# Tuning a nanobody against an AbiEii toxin

The starting design is a nanobody (VHH) that lies against the strands and loops of the AbiEii nucleotidyl transferase toxin, from a type IV toxin-antitoxin system in Bacillales. All structures here are models, and every effect on binding is a computed estimate that has not been tested in the lab.

Target sequence: MGCNMRLNHLPGLTKPLLITAESLNRAEQVWLLGGSCSLLLQGVKLEKAPRDIDIYADAGGISKLHRELNFWAAVTPHLDEEGMYKSVLSHYAIEGYPVELVGGFSVTSHDSAYHVEVEHLLYDWAPENRIQDVSFRLMPLSHELVFNVLRDREDRYKAIADVIWQQPENHAELLKMILSRNNWSQSHLSIIHRLTGITL

Starting nanobody: EVQLVESGGGLVQAGGSLRLFCAASGFTVSSSSIAWLRQAPGKRREWVALIDSKGNIYYADSVKDRFTISRDNAKNTVSLQMNSLKPEDTAIYFCARLQPGDDHLWGQGTQVTVSS

Folding the sequences together gives this model.
């Protein structure tokens, strides 16, 4: 079953995404496409077209991934801690699009703490996508759901939940694993339960 | 409402100066990574300058030594001082709040036109 290729309606985004994915694949490191590009490719309704490309990896893979993108670097990898976020962060400009490489991502919001485990958890659940013989995997919607709940993006997490409801069996096991491996406030758990019907 | 509004654009002769402002509402610039990008007609958007939440500053090579980004925490603004302007600096200039793992928050842009 092929992916919904609605990205093809955004030709200015396809080329930067292809160059990015092709370059990162040479690193032989696990990475996932996240953010609005990933949401669009998974059928989530967005109010505006994606304006950037977000790449996730574990911290240990960042140096090799960066090496493949270095030609386009605006900011090389560095430890960043801003507000609720912590990561090894770098920025690139590829074919006019901002590209962001986020390594070892952690999110702390009130009493909740979420450490994103790309290689050891999310990758095996990540849907595959293919553009012009370039394959890459998409950040799972279960991750995008909880991430958007943590940062209080109500419009975003409702849109994600609508897609999850279409095939909840495809998302429920991963969501439970994300919840059980991290720390969640009662208020965040209540929102996730209300959106999905899933209890830990 | 979380918002960025650019101002300060206009028409200027080559060799002149302009100062752009990016006013934030709904969040504080002092704890945010704020960038300036620009897009010339028929060209792709490119990075211009960035100030991160720790105060580290990065510039594109094409503007290094001519442009200066700074943050005014009291006014909750980020500014871009543009000196020694060239016709190739003509573009719509956007400010953005960078946010890991999500769409950046963009302003509507301000036009800068440098005439020869």

Residues are numbered sequentially along each chain, not by an antibody scheme. The binder's CDR3 runs along the target's Y56, Y85, E100, V102 and F105, and brings its D102 up to the target's R151. CDR1 and CDR2 meet the target around V75 and E82. The framework takes part too, with the binder's W47 resting on the target's A74 and H91.

## CDR2 and the tip of CDR3

The first design carries Y58F in CDR2, and predicted binding is essentially unchanged. The binder's tyrosine lies against the target's V75, and phenylalanine keeps that contact while also reaching A74. The hydroxyl seems dispensable on this nonpolar patch. The starting design remains the best so far.

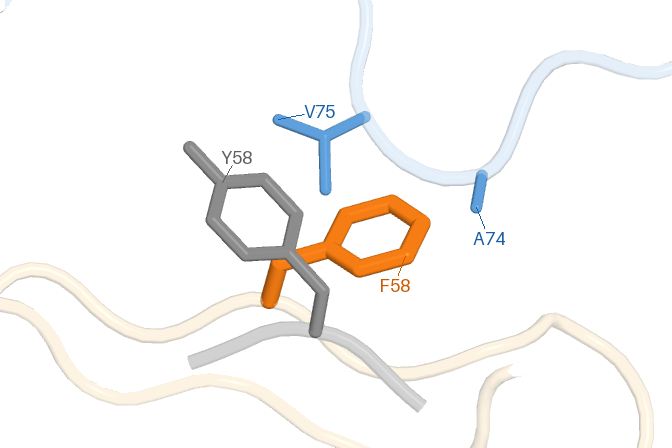
Y58F beside the target's A74 and V75, with the old side chain in gray, the new one in orange and target residues in blue. Here and below, any dashes link polar atoms that lie close in one sampled model; the text goes by what most predictions agree on, which may be fewer bonds.

With G101H in CDR3, the nanobody is predicted to bind worse. The glycine's backbone hydrogen-bonds to the target's Y56 and E100, but the histidine design cannot be placed reliably, so its contacts are unknown. A rigid, polar ring may be a poor match for this spot. The mutation is dropped.

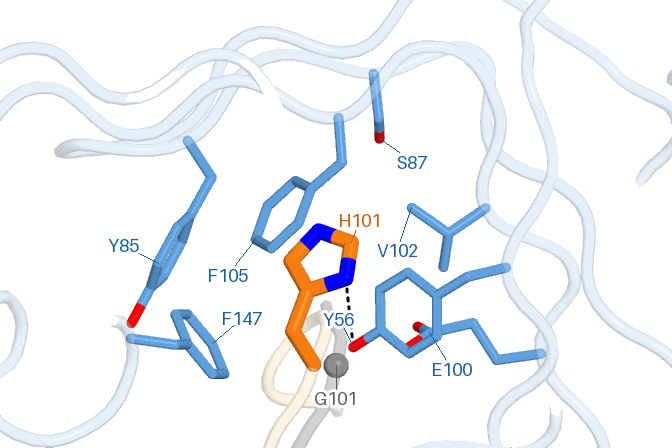
G101H among the target's Y56, Y85, S87, E100, V102, F105 and F147.

K54R, in CDR2, makes no real difference to predicted binding. The lysine only grazes the target's L79, D80 and E81. Arginine keeps the positive charge and hydrogen-bonds to the backbone of L79, while the binder's Q99 loses its hydrogen bond to the target's Y85. The lysine stays.

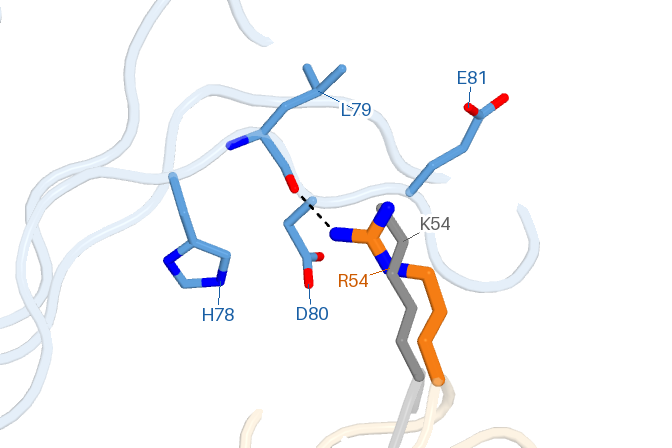
K54R next to the target's H78, L79, D80 and E81.

Combining Y58F with L98V and G101M in CDR3 gives stronger predicted binding. The binder's F58 now lies against the target's V75 and H78, and V98 makes lighter contact with the target's H91 than leucine did. M101 settles among the target's D54, I55, Y56, V102, F105 and F147, with its backbone hydrogen-bonded to E100 and R151. Elsewhere, the binder's S33 gains a hydrogen bond to the target's D80, and its R44 loses a salt bridge to the target's E95.

A flexible, nonpolar methionine filling a largely hydrophobic pocket is a plausible explanation, but the mutations arrive together and none can take the credit alone. All three carry forward in what is now the best design so far.

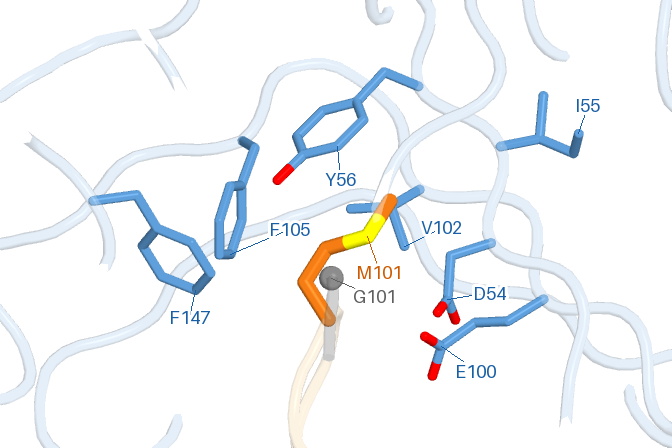
G101M with the target's D54, I55, Y56, E100, V102, F105 and F147.

## The acidic stretch and the neighboring V75 patch

Predicted binding is weaker with S53R in CDR2. Both serine and arginine hydrogen-bond to the backbone of the target's E81, and arginine also leans on E81 and E82, while the binder's M101 loses contact with the target's I55. These contacts do not clearly explain the result. A positive charge looks attractive beside glutamates, but this one forms no salt bridge, and serine is kept.

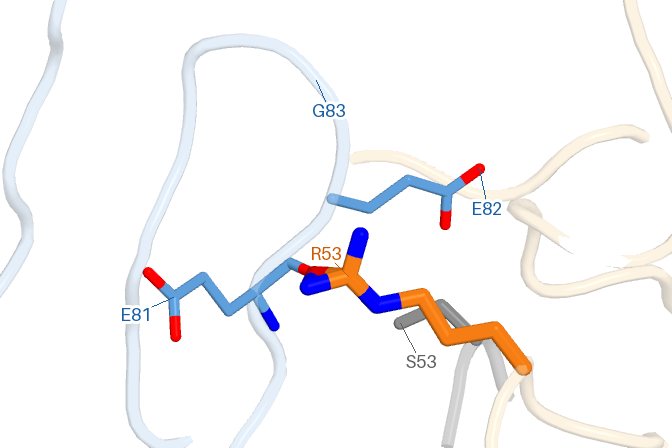
S53R beside the target's E81, E82 and G83.

R97V, at the base of CDR3, is also predicted to bind worse. The arginine only brushes the target's E82, and valine has no consistent contact with the target. The binder's S33 also loses its hydrogen bond to the target's D80. Even a loosely placed positive charge may help beside this acidic stretch, or the arginine may support the loop's shape. R97 stays.

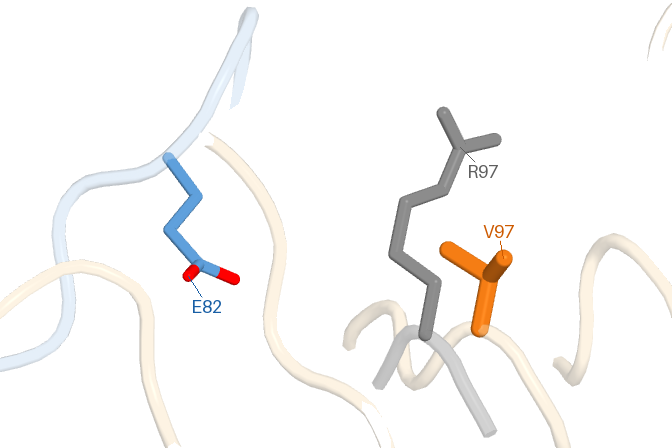
R97V near the target's E82.

F58I makes predicted binding much weaker and is rejected. The binder's phenylalanine covers the target's V75 and H78, whereas the isoleucine design has no dependable binding pose. Both side chains are hydrophobic, so shape probably matters: a short, branched chain cannot offer the broad face of a ring.

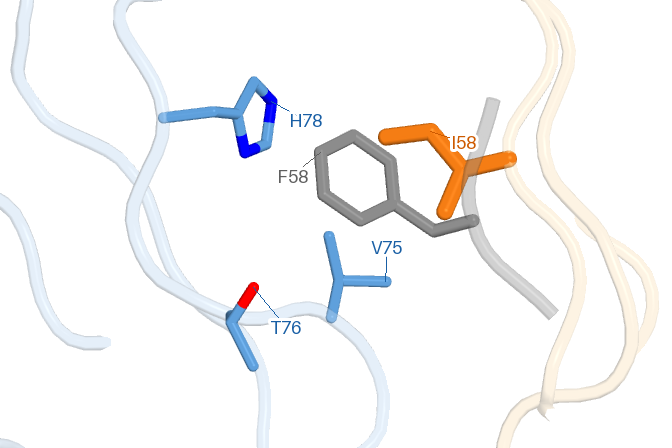
F58I with the target's V75, T76 and H78.

The design with S31N in CDR1, F58N in CDR2 and P100A in CDR3 is predicted to bind far worse. Beforehand, the binder's S31 just reaches the target's E82, F58 covers V75 and H78, and P100 nestles against Y85, V102 and F105. The modeling finds no trustworthy placement for the variant. Losing the aromatic ring or the loop-stiffening proline could each be costly, but this design cannot separate them. None of the mutations is kept.

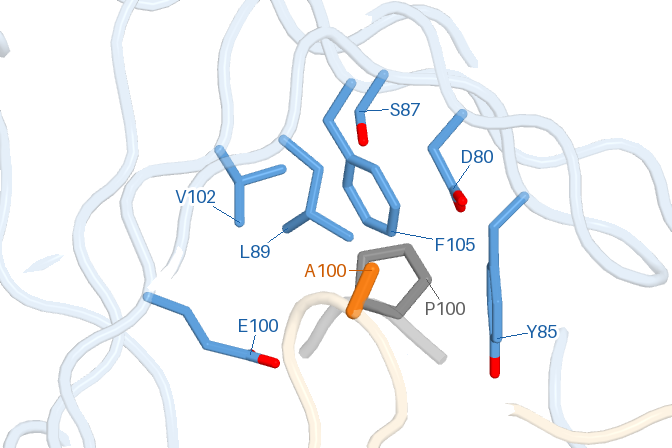
P100A with the target's D80, Y85, S87, L89, E100, V102 and F105.

Putting S32Y and S33H in CDR1 together with F58N likewise gives much weaker predicted binding. The binder's S32 hydrogen-bonds to the target's E82, and S33 to both D80 and E82. The variant's pose is too uncertain to read. Bulky rings may crowd the space where the serines meet these carboxylates, although the loss of F58 could account for the drop on its own. This set is discarded too.

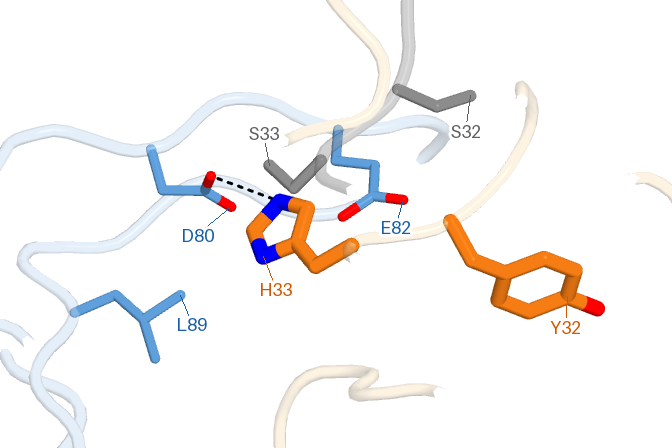
S33H and S32Y near the target's D80, E82 and L89.

S31N by itself leaves predicted binding about where it was. Serine skims the target's E82, and asparagine skims E82 and G83, so the position seems peripheral. That points to F58N, P100A or both as the likelier trouble in the earlier combination. The best design so far keeps S31.

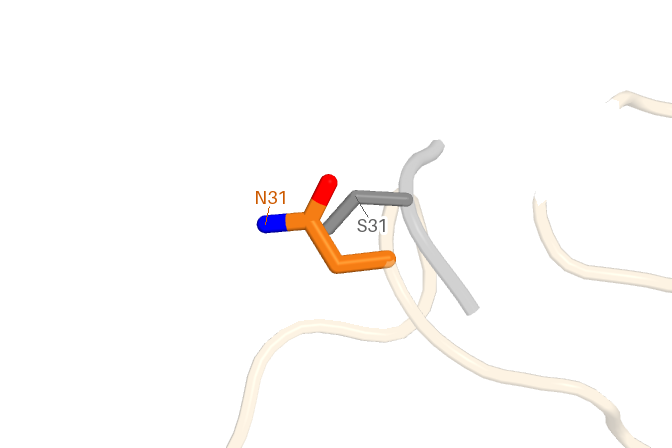
S31N, with no target residue close enough to be drawn.

With S33G, the nanobody is predicted to bind worse. The serine's side chain hydrogen-bonds to the target's D80 and E82, and its backbone also bonds to E82. Glycine retains only a faint contact with E82. The binder's W47 gains contacts with the target's Y92, A93 and P98, but these apparently do not make up for the lost hydrogen bonds. S33 is retained.

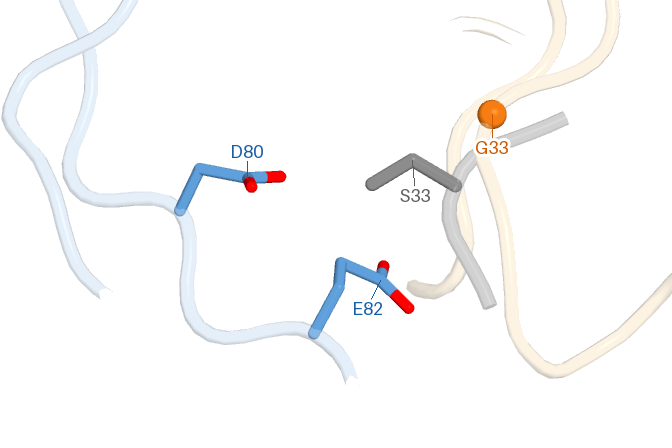
S33G beside the target's D80 and E82.

F58L weakens predicted binding, though less severely than F58I. Leucine touches the target's A74 and gives up the contacts that phenylalanine makes with V75 and H78. Tyrosine and phenylalanine perform alike here and both aliphatic replacements fall short, which suggests that this patch prefers an aromatic ring. F58 stays.

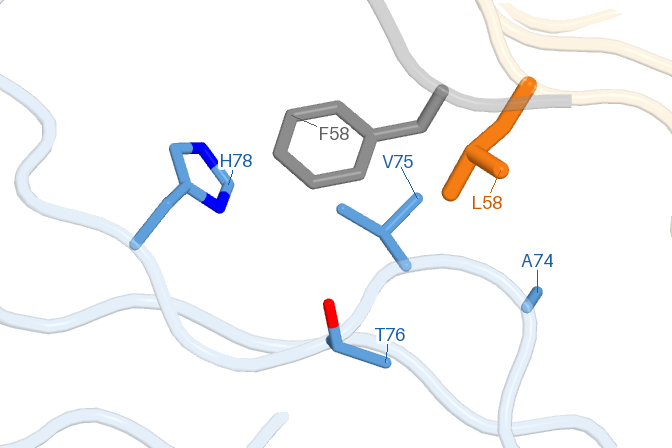
F58L with the target's A74, V75, T76 and H78.

Predicted binding falls sharply with L50D in CDR2. The binder's leucine rests on the target's V75, and the aspartate design cannot be positioned with any certainty. A carboxylate against a nonpolar surface would give up its water without finding a partner, which is a likely reason for the drop. Leucine is kept.

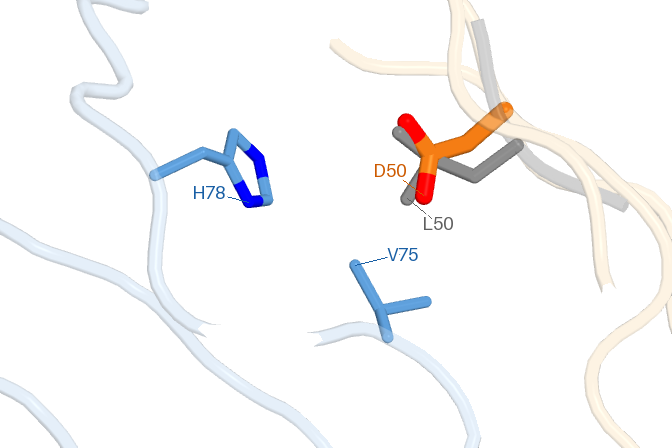
L50D near the target's V75 and H78.

## The CDR3 flank

V98A is predicted to bind about as well as the best design so far. Valine makes only glancing contact with the target's E82 and H91, and alanine only with E82. Other contacts shift in both directions: the binder's D102 gains a salt bridge to the target's R51, for example, while its L50 slips off the target's V75. The side chain at position 98 seems to contribute little, and valine stays.

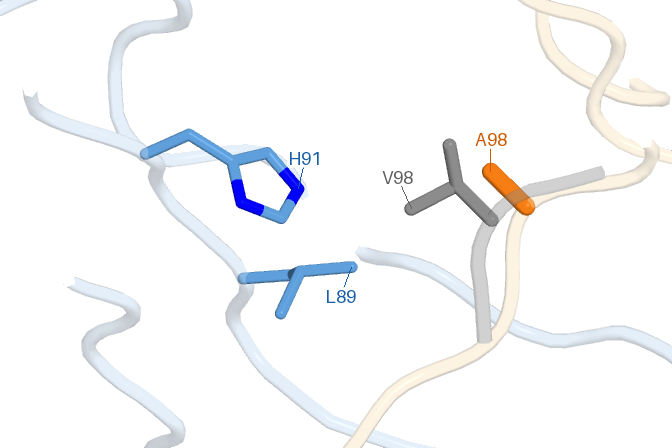
V98A near the target's L89 and H91.

For Q99R, predicted binding is much stronger. Glutamine lies against the target's Y85, and arginine preserves that contact while adding a salt bridge to E82. Its long chain can rest on the aromatic ring and still deliver a charge to the glutamate, which probably explains the gain. The binder's D103 also picks up a hydrogen bond to the target's Y85, while its D102 loses a salt bridge to the target's R151. This becomes the best design so far.

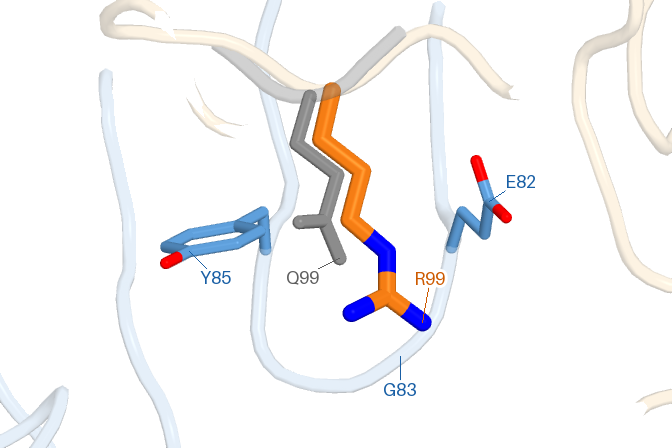
Q99R with the target's E82, G83 and Y85.

## CDR2 and CDR3 along the target's H78 to Y85

D52V and K54N in CDR2, together with R97F in CDR3, give a design predicted to bind far worse. Before these mutations, the binder's D52 sits against the target's H78, K54 is at the edge of L79 and E81, and R97 now forms a salt bridge with E82. No reliable pose emerges for the variant. Removing positive charges beside the acidic stretch is a possible cause, consistent with R97V, but the individual effects are unknown. All three are dropped.

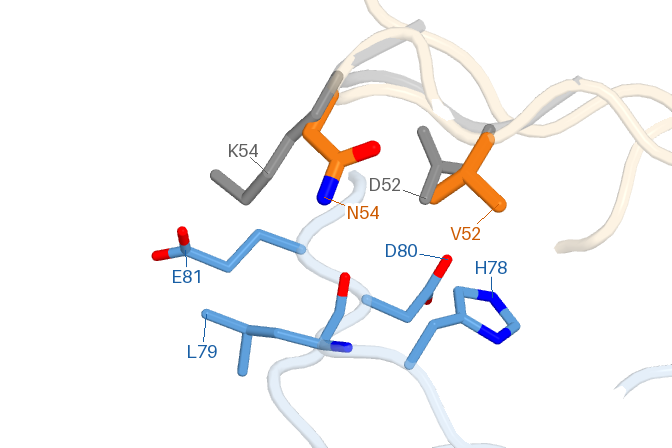
D52V and K54N, laid onto the earlier design's pose, with the target's H78, L79, D80 and E81.

Predicted binding is also much weaker with S53D and K54G in CDR2 plus D103T in CDR3. The binder's S53 hydrogen-bonds to the backbone of the target's E81, K54 has only slight contact nearby, and D103 both touches and hydrogen-bonds to the target's Y85. The variant's placement is again uncertain. Adding an acid and removing a lysine should make CDR2 less suited to an acidic surface, though D103T may contribute as well. The set is not carried forward.

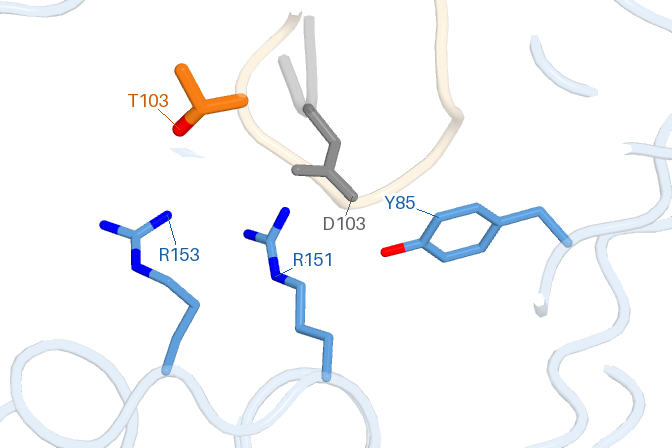
D103T, laid onto the earlier design's pose, with the target's Y85, R151 and R153.

With D52S in CDR2, the nanobody is predicted to bind better. The binder's aspartate presses against the target's H78, while serine only lightly touches H78 and D80, and the neighboring S53 gains a hydrogen bond to the target's D80. Removing a negative charge near that carboxylate may relieve repulsion and let the loop settle, even with less direct contact at position 52. The mutation is kept.

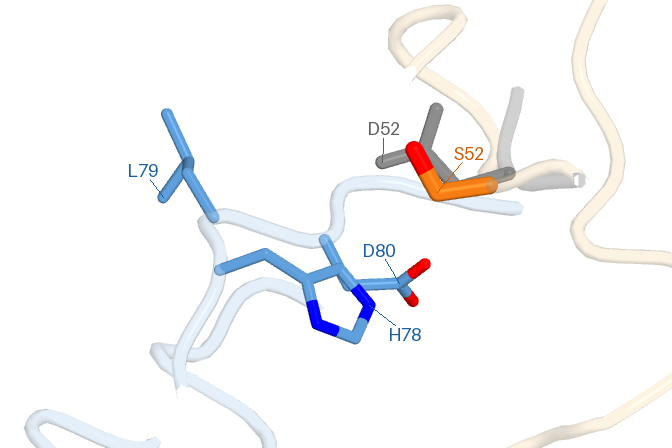
D52S beside the target's H78, L79 and D80.

## The whole interface

The best design overall carries D52S, Y58F, L98V, Q99R and G101M. It is predicted to bind far better than the starting nanobody, and its interface is modeled with confidence.

Final nanobody: EVQLVESGGGLVQAGGSLRLFCAASGFTVSSSSIAWLRQAPGKRREWVALISSKGNIFYADSVKDRFTISRDNAKNTVSLQMNSLKPEDTAIYFCARVRPMDDHLWGQGTQVTVSS

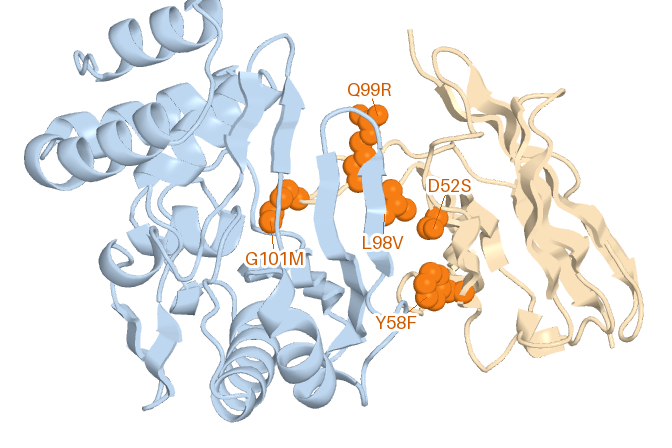
The whole final complex, with the target in pale blue, the binder in pale orange and the side chains that differ from the start as orange spheres.

Along the target's acidic D80, E81 and E82, the predictions favor small hydrogen-bonding side chains and well-placed positive charges. The binder's serines at 32, 33 and 53 supply hydrogen bonds, R97 and R99 pair with the target's E82, and K54 pairs with its E81. Serine is also preferred to aspartate at binder position 52.

At the target's V75 and H78, they favor an aromatic ring at binder position 58, with a nonpolar L50 nearby. The binder's P100 and M101 occupy the hydrophobic surface around the target's V102 and F105, although neither residue's contribution is isolated. Binder positions 31 and 98 tolerate the modest changes tried.

The predictions argue against an aliphatic side chain at binder position 58, aspartate at 50, histidine at 101, and stripping away the S33 hydroxyl or the R97 charge. They also disfavor arginine at 53, so a positive charge near the acidic stretch needs the right position as well as the right sign.